Designing a nanobody against a helix-turn-helix DNA binding domain protein

Target: MLSTGATISRTVENLLAIMVSEDRDRLAGSTVRRVYSEKLKALATHLGVSEAYLPRKIQAGTWDAKELDQLAEFFEMWPGDFVPGPGDAETETEKA

Starting nanobody, numbered sequentially like the target: QVQLVESGGGLVQAGGSLRLSCAVSGRTSSIYSMGWFRQAPGKEREFVAGIDWNLRETYVADSAKGRFTISRDNAKNSVYLQMDSLKPEDTALYYCAAMKTSLFNLIDDEEFYDYWGQGTQVTVSS

All structures and outcomes here are computed predictions, not measurements.

Step 1. If the binder's serine 29 to tyrosine and phenylalanine 112 to glutamate mutations are introduced together, binding is predicted to weaken. Ser29, in CDR1, only grazes the target's Arg10, whereas Phe112, in CDR3, rests on the target's Pro55 and Arg56 and makes a backbone hydrogen bond to Gln59. The variant cannot be placed reliably. Trading that ring for a charge may be costly, but the mutations are not separated here.

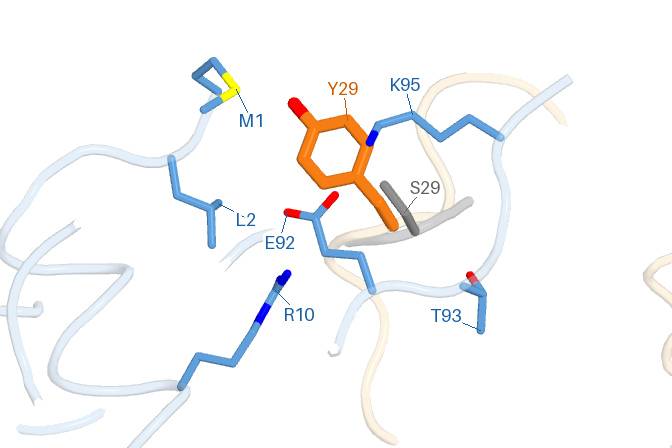
Serine 29 to tyrosine, overlaid on the earlier pose with target residues including Arg10, showing the old side chain in gray, the new in orange and the target in blue. Throughout, dashed lines are the polar contacts of just the one model drawn; only those that persist from model to model count as bonds in the text.

Step 2. The leucine 55 to methionine variant is expected to keep about the affinity of the starting design. In CDR2, either side chain lies against the target's Ala17, Val20 and Tyr36. This hydrophobic patch seems to accept a branched or a flexible chain of similar size. With no gain, leucine stays.

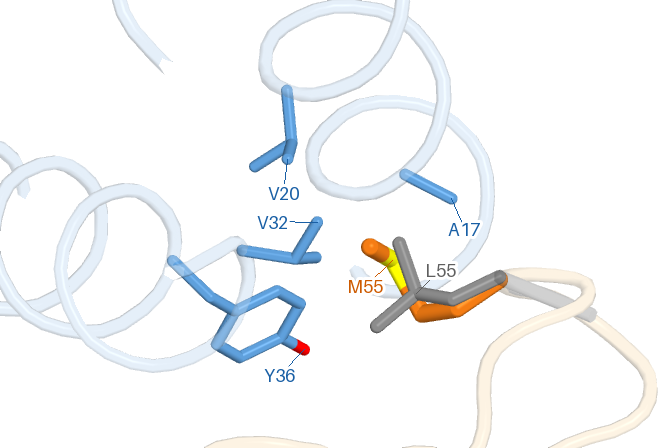
Leucine 55 to methionine, with the target's Ala17, Val20, Val32 and Tyr36.

Step 3. Serine 29 to phenylalanine with phenylalanine 112 to tryptophan probably makes little difference to predicted binding. Phe29 finds no lasting contact, while Trp112 covers the target's Pro55, Arg56 and Gln59 without the former backbone hydrogen bond. Elsewhere, the binder's Tyr32 loses its hydrogen bond to Arg10, Thr101 leaves Glu13, and Leu103 leaves Ile58. A larger ring appears tolerable at 112, but neither mutation is kept.

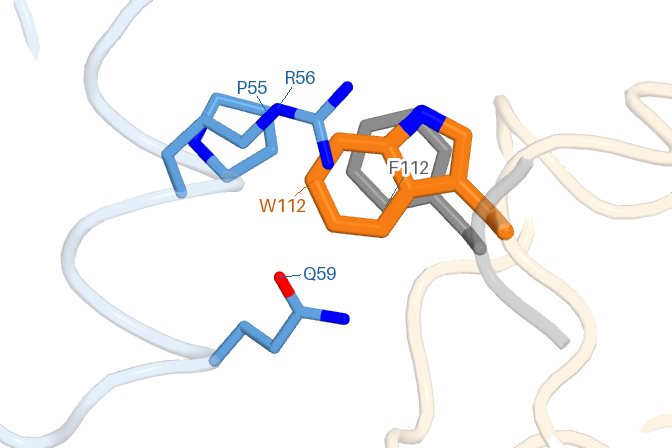
Phenylalanine 112 to tryptophan, with the target's Pro55, Arg56 and Gln59.

Step 4. In the phenylalanine 112 to serine mutant, predicted binding is diminished. The variant has no dependable binding position. Serine can still offer a backbone hydrogen bond, but is too small to span the target's Pro55 and Arg56, which suggests that the ring's broad surface is what matters. Phe112 stays.

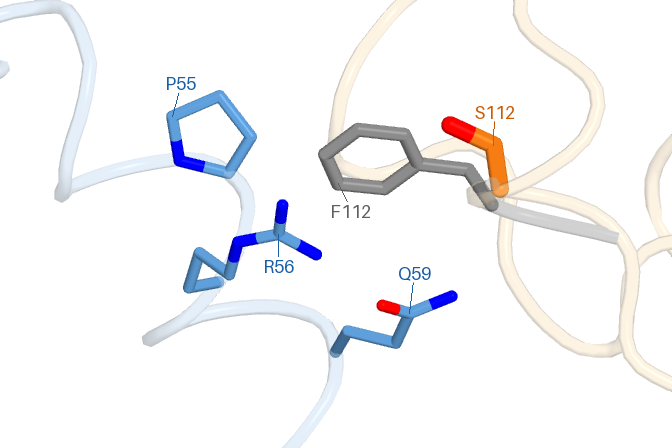
Phenylalanine 112 to serine, overlaid on the earlier pose with the target's Pro55, Arg56 and Gln59.

Step 5. If tyrosine 32 to aspartate and aspartate 108 to tryptophan are introduced, binding is expected to weaken. Tyr32 lies along the target's Arg10 and hydrogen bonds to it, while Asp108, in CDR3, forms a salt bridge with the target's Arg33. Asp32 could in principle pair with Arg10, but the resulting complex is too uncertain to tell. Either mutation could be responsible, and both are dropped.

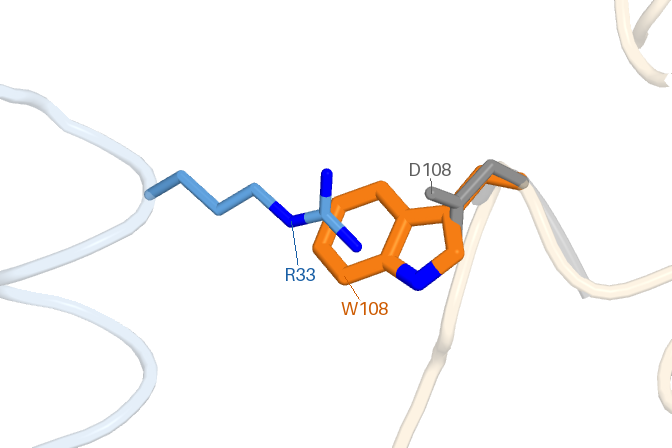
Aspartate 108 to tryptophan, overlaid on the earlier pose with the target's Arg33.

Step 6. The aspartate 108 to tryptophan variant, now on its own, is predicted to lose affinity. Again no reliable arrangement emerges, so this mutation is harmful without any change at 32. Tryptophan can stack on arginine, but this site apparently needs the negative charge that pairs with the target's Arg33.

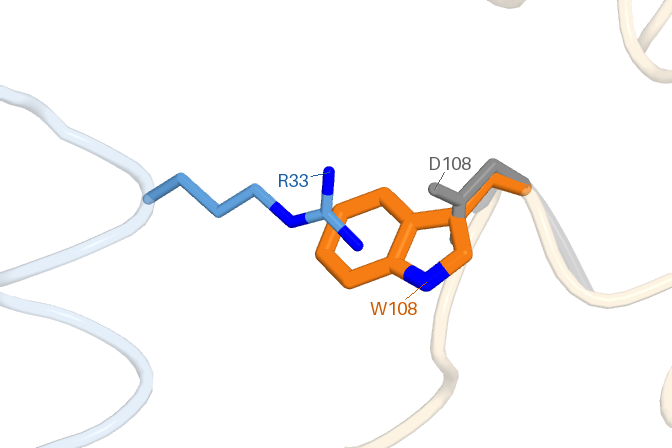
Aspartate 108 to tryptophan alone, overlaid on the earlier pose with the target's Arg33.

Step 7. Phenylalanine 104 to glycine probably impairs binding, according to the prediction. The CDR3 ring normally nestles among the target's Val32, Arg33 and Tyr36, and without it the binder's placement becomes uncertain. Glycine removes that hydrophobic surface and may also loosen the loop, so Phe104 stays.

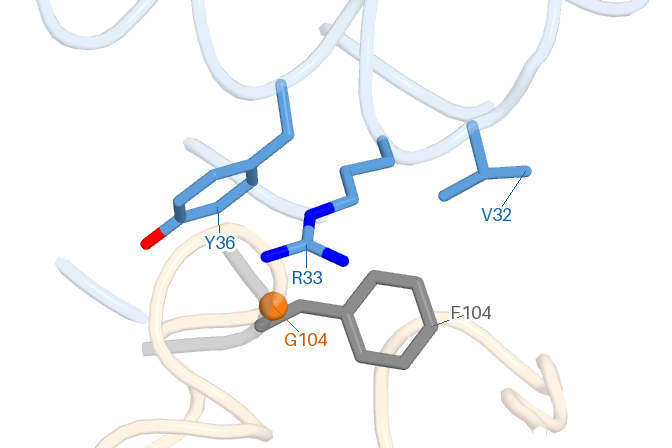
Phenylalanine 104 to glycine, with the target's Val32, Arg33 and Tyr36.

Step 8. In the tyrosine 32 to phenylalanine mutant, modelled binding is roughly preserved. Removing the hydroxyl ends the hydrogen bond to the target's Arg10, but the ring still leans on that arginine. The hydrogen bond therefore seems to add little, perhaps because water serves equally well as a partner. The starting design remains the best design so far.

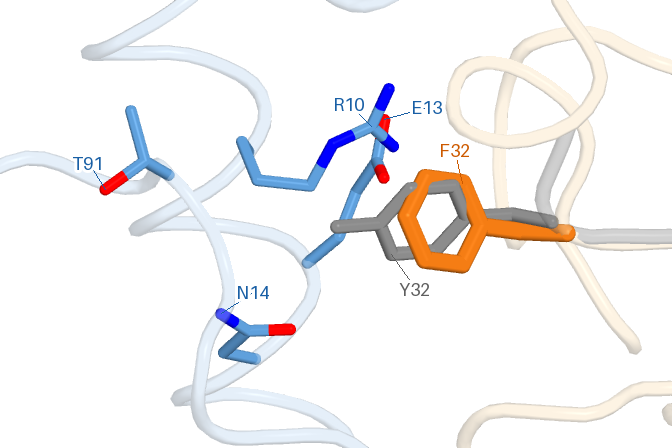
Tyrosine 32 to phenylalanine, with the target's Arg10, Glu13 and Asn14.

Step 9. If threonine 101 to histidine is introduced, binding is predicted to improve greatly. Thr101, in CDR3, touches the target's Glu13 and Gln59. Histidine keeps those contacts and adds a hydrogen bond to Glu13, plausibly because its ring reaches farther and presents a donor to the carboxylate. Although the binder's Phe112 loses its backbone bond to Gln59, this becomes the best design so far.

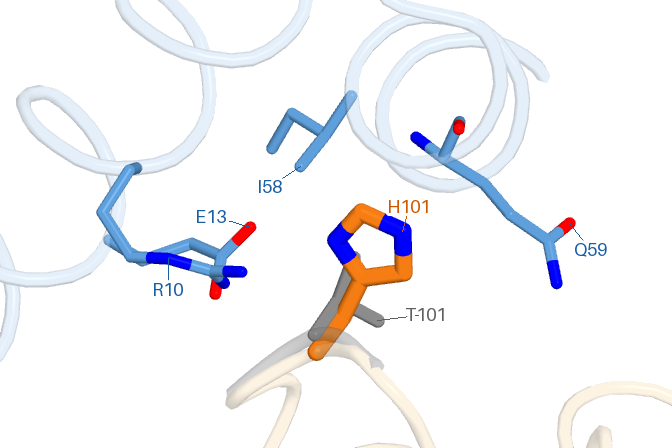
Threonine 101 to histidine, with the target's Arg10, Glu13, Ile58 and Gln59.

Step 10. The variant with leucine 106 to isoleucine and phenylalanine 112 to threonine is expected to lose much of its affinity. Both original CDR3 residues press on the target's Pro55, with Phe112 also reaching Arg56 and Gln59. The new complex is poorly defined. Step 4 makes the small polar residue at 112 the likelier cause, though isoleucine is not tested alone. Neither is kept.

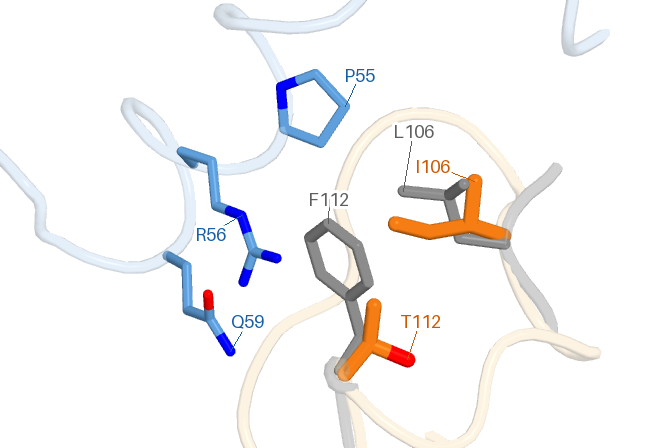
Phenylalanine 112 to threonine and leucine 106 to isoleucine, overlaid on the earlier pose with the target's Pro55, Arg56 and Gln59.

Step 11. Glutamate 57 to aspartate probably leaves computed binding about the same. In the His101 design, this CDR2 residue forms a salt bridge with the target's Arg24 and touches Val32, and the shorter acid does likewise. The binder's Leu55 now also reaches Val32. Side-chain length seems to matter little here, and Glu57 stays.

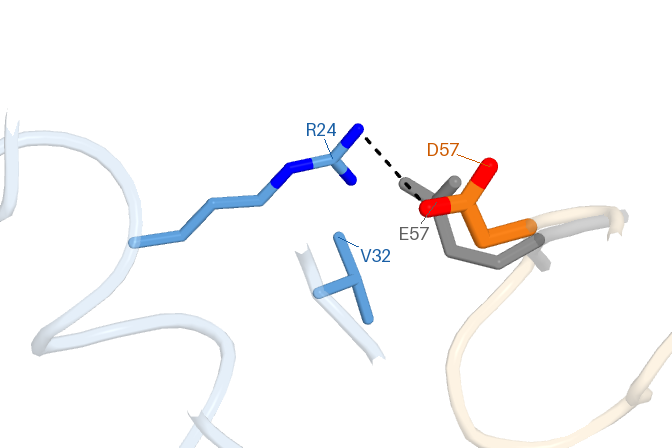
Glutamate 57 to aspartate, with the target's Arg24 and Val32.

Step 12. In the mutant combining asparagine 54 to tyrosine with phenylalanine 104 to methionine, predicted binding is sharply diminished. Asn54, in CDR2, hydrogen bonds to the target's Asn14, and Phe104 sits against Val32, Arg33 and Tyr36. The variant settles into no trustworthy position. Tyrosine may be too bulky, or methionine a poor substitute for a flat ring; the pair cannot tell us which, and is discarded.

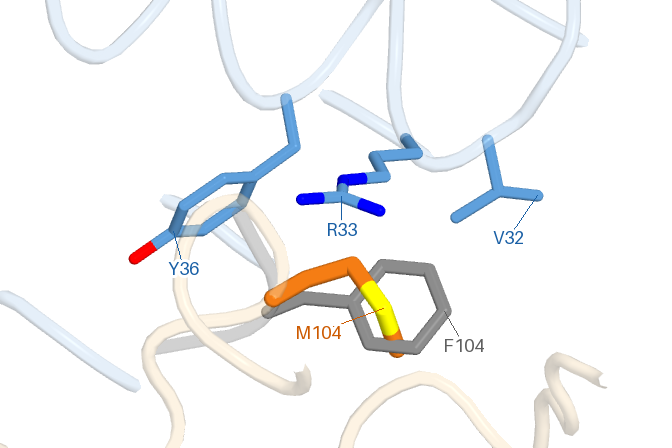
Phenylalanine 104 to methionine, with the target's Val32, Arg33 and Tyr36.

Step 13. If glutamate 57 to aspartate and tyrosine 59 to tryptophan are introduced, binding is predicted to improve. Tyr59, in CDR2, lies on the target's Arg33 and hydrogen bonds to it; tryptophan gives up that bond but spreads over both Arg33 and Thr31. Asp57 still touches Val32 but lacks the Arg24 salt bridge. The binder's Leu55 reaches Val32, and Phe104 gains a backbone hydrogen bond to Arg33. Since Asp57 alone was neutral in step 11, the wider ring probably supplies the gain. Both mutations join the best design so far.

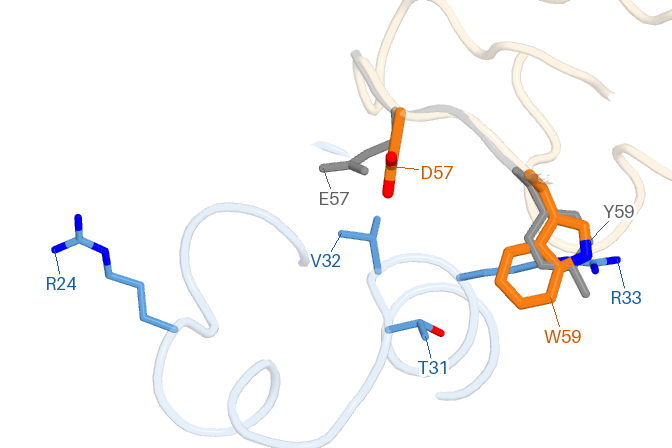
Tyrosine 59 to tryptophan and glutamate 57 to aspartate, with the target's Arg24, Thr31, Val32 and Arg33.

Step 14. The aspartate 108 to threonine variant is predicted to lose a great deal of affinity. Threonine makes no lasting contact, and the target's Arg33 loses both the salt bridge and its hydrogen bonds to the backbones of the binder's Phe104 and Asn105. New contacts from the binder's Lys100 to Arg10 and Asn105 to Leu40 do not compensate. Asp108, which stays, may hold Arg33 in place for the rest of the loop.

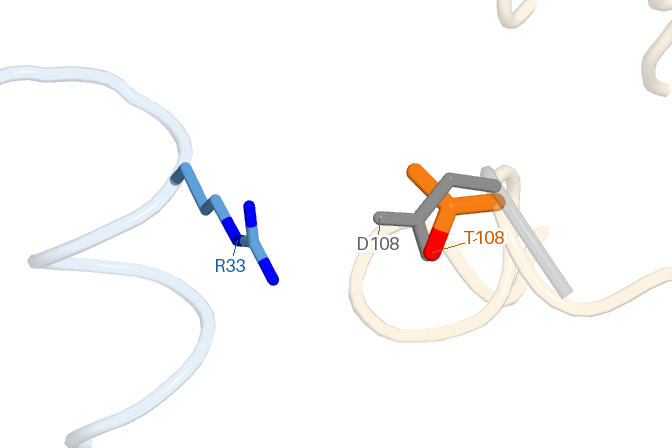
Aspartate 108 to threonine, with the target's Arg33.

Step 15. Leucine 55 to glycine probably impairs binding severely, as modelled. Leucine by now covers the target's Ala17, Val20, Val32 and Tyr36; glycine has no side chain to do so, and no clear binding position is found. Together with the tolerated methionine of step 2, this suggests a need for hydrophobic bulk. Leu55 stays.

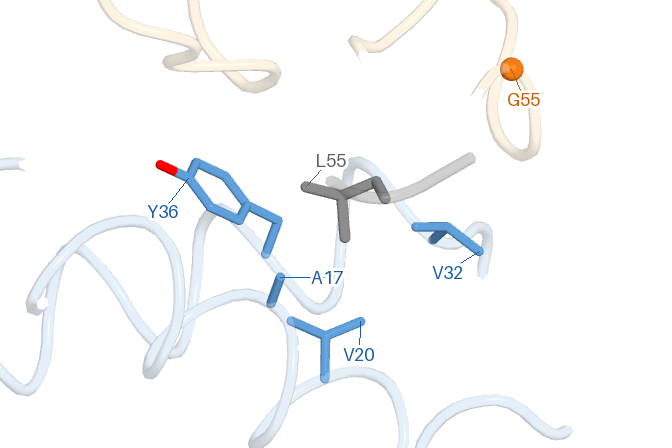
Leucine 55 to glycine, overlaid on the earlier pose with the target's Ala17, Val20, Val32 and Tyr36.

Step 16. In the phenylalanine 104 to histidine mutant, predicted binding is greatly diminished. Histidine still meets the target's Arg33 and Tyr36 but loses Val32 and the backbone bond to Arg33, while the binder's Asn54 picks up Ala17. A smaller, polar ring apparently cannot replace a hydrophobic one here, so Phe104 stays.

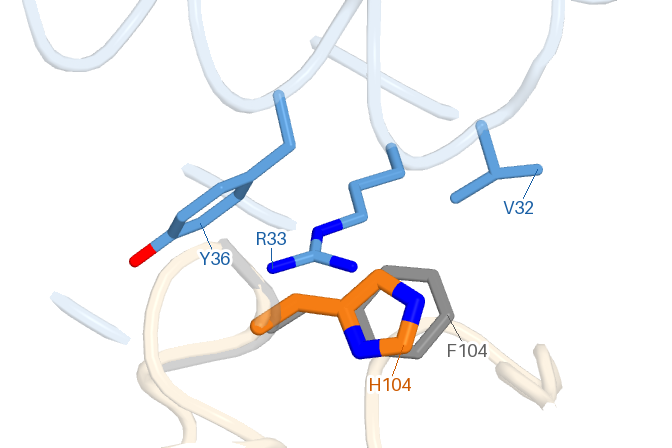
Phenylalanine 104 to histidine, with the target's Val32, Arg33 and Tyr36.

Step 17. If histidine 101 to asparagine and aspartate 108 to tyrosine are introduced, binding is expected to weaken greatly. The mutations remove the ring that hydrogen bonds to the target's Glu13 and the charge that pairs with Arg33, and the complex becomes uncertain. Steps 6 and 14 suggest that losing Asp108 could suffice, so asparagine's own effect is unknown. Neither is kept.

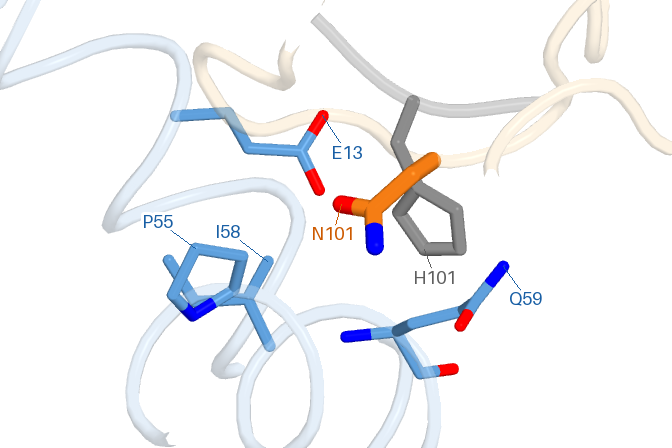
Histidine 101 to asparagine, overlaid on the earlier pose with the target's Glu13, Pro55, Ile58 and Gln59.

Step 18. The isoleucine 107 to glutamine variant is predicted to lose much of its affinity. Ile107 only brushes the target's Arg33, and glutamine makes no persistent contact, so direct contacts explain little. However, the binder's Asn105 loses its backbone bond to Arg33, and Asp108 its salt bridge. Isoleucine may support the CDR3 shape that positions these neighbours, and it stays.

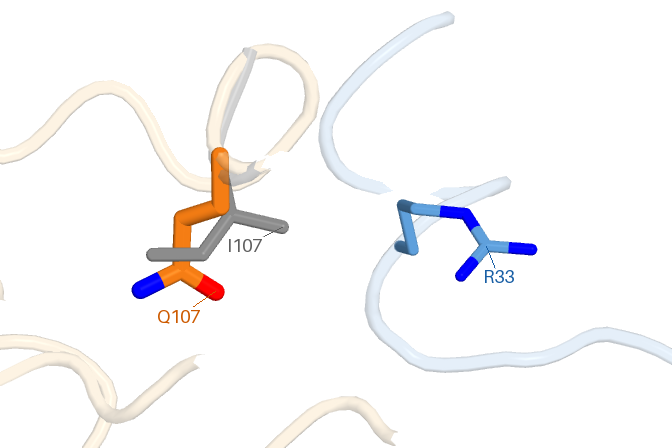
Isoleucine 107 to glutamine, with the target's Arg33.

Step 19. Asparagine 54 to leucine probably improves predicted binding. Leucine trades the hydrogen bond to the target's Asn14 for close contact with Glu13 and Asn14. Meanwhile, at the target's Arg10, the binder's Lys100 gains a backbone hydrogen bond and Tyr32 loses its own. Covering this helix surface may be worth more than the polar bond, and Leu54 is carried forward.

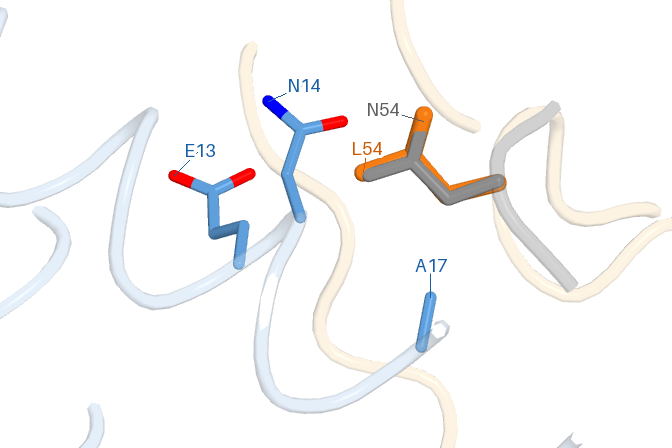
Asparagine 54 to leucine, with the target's Glu13, Asn14 and Ala17.

The best design overall carries Leu54, Asp57, Trp59 and His101. It has a confidently modelled interface and is predicted to bind far better than the starting design.

Final sequence: QVQLVESGGGLVQAGGSLRLSCAVSGRTSSIYSMGWFRQAPGKEREFVAGIDWLLRDTWVADSAKGRFTISRDNAKNSVYLQMDSLKPEDTALYYCAAMKHSLFNLIDDEEFYDYWGQGTQVTVSS

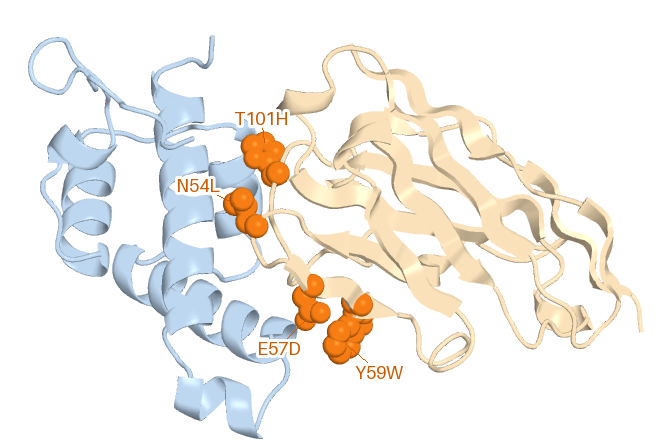
The whole final complex, with the target in pale blue, the binder in pale orange and the mutated side chains as orange spheres.

For this target, the predictions favor hydrophobic cover combined with well-placed polar partners. The binder's position 55 suits leucine or methionine on the target's Ala17, Val20 and Tyr36. Position 104 prefers phenylalanine against Val32, Arg33 and Tyr36, and position 112 a large aromatic ring over Pro55 and Arg56. Around the target's Arg33, the predictions favor aspartate at 108, isoleucine beside it at 107, and tryptophan at 59. Near the target's Glu13, they favor histidine at 101 as a hydrogen bond donor and leucine at 54. Position 32 accepts tyrosine or phenylalanine, and position 57 either acid.

The changes to avoid, by these predictions, are stripping the side chain from 55 or 104, placing small or polar residues at 104 or 112, removing the charge at 108, and making 107 polar even though it scarcely meets the target.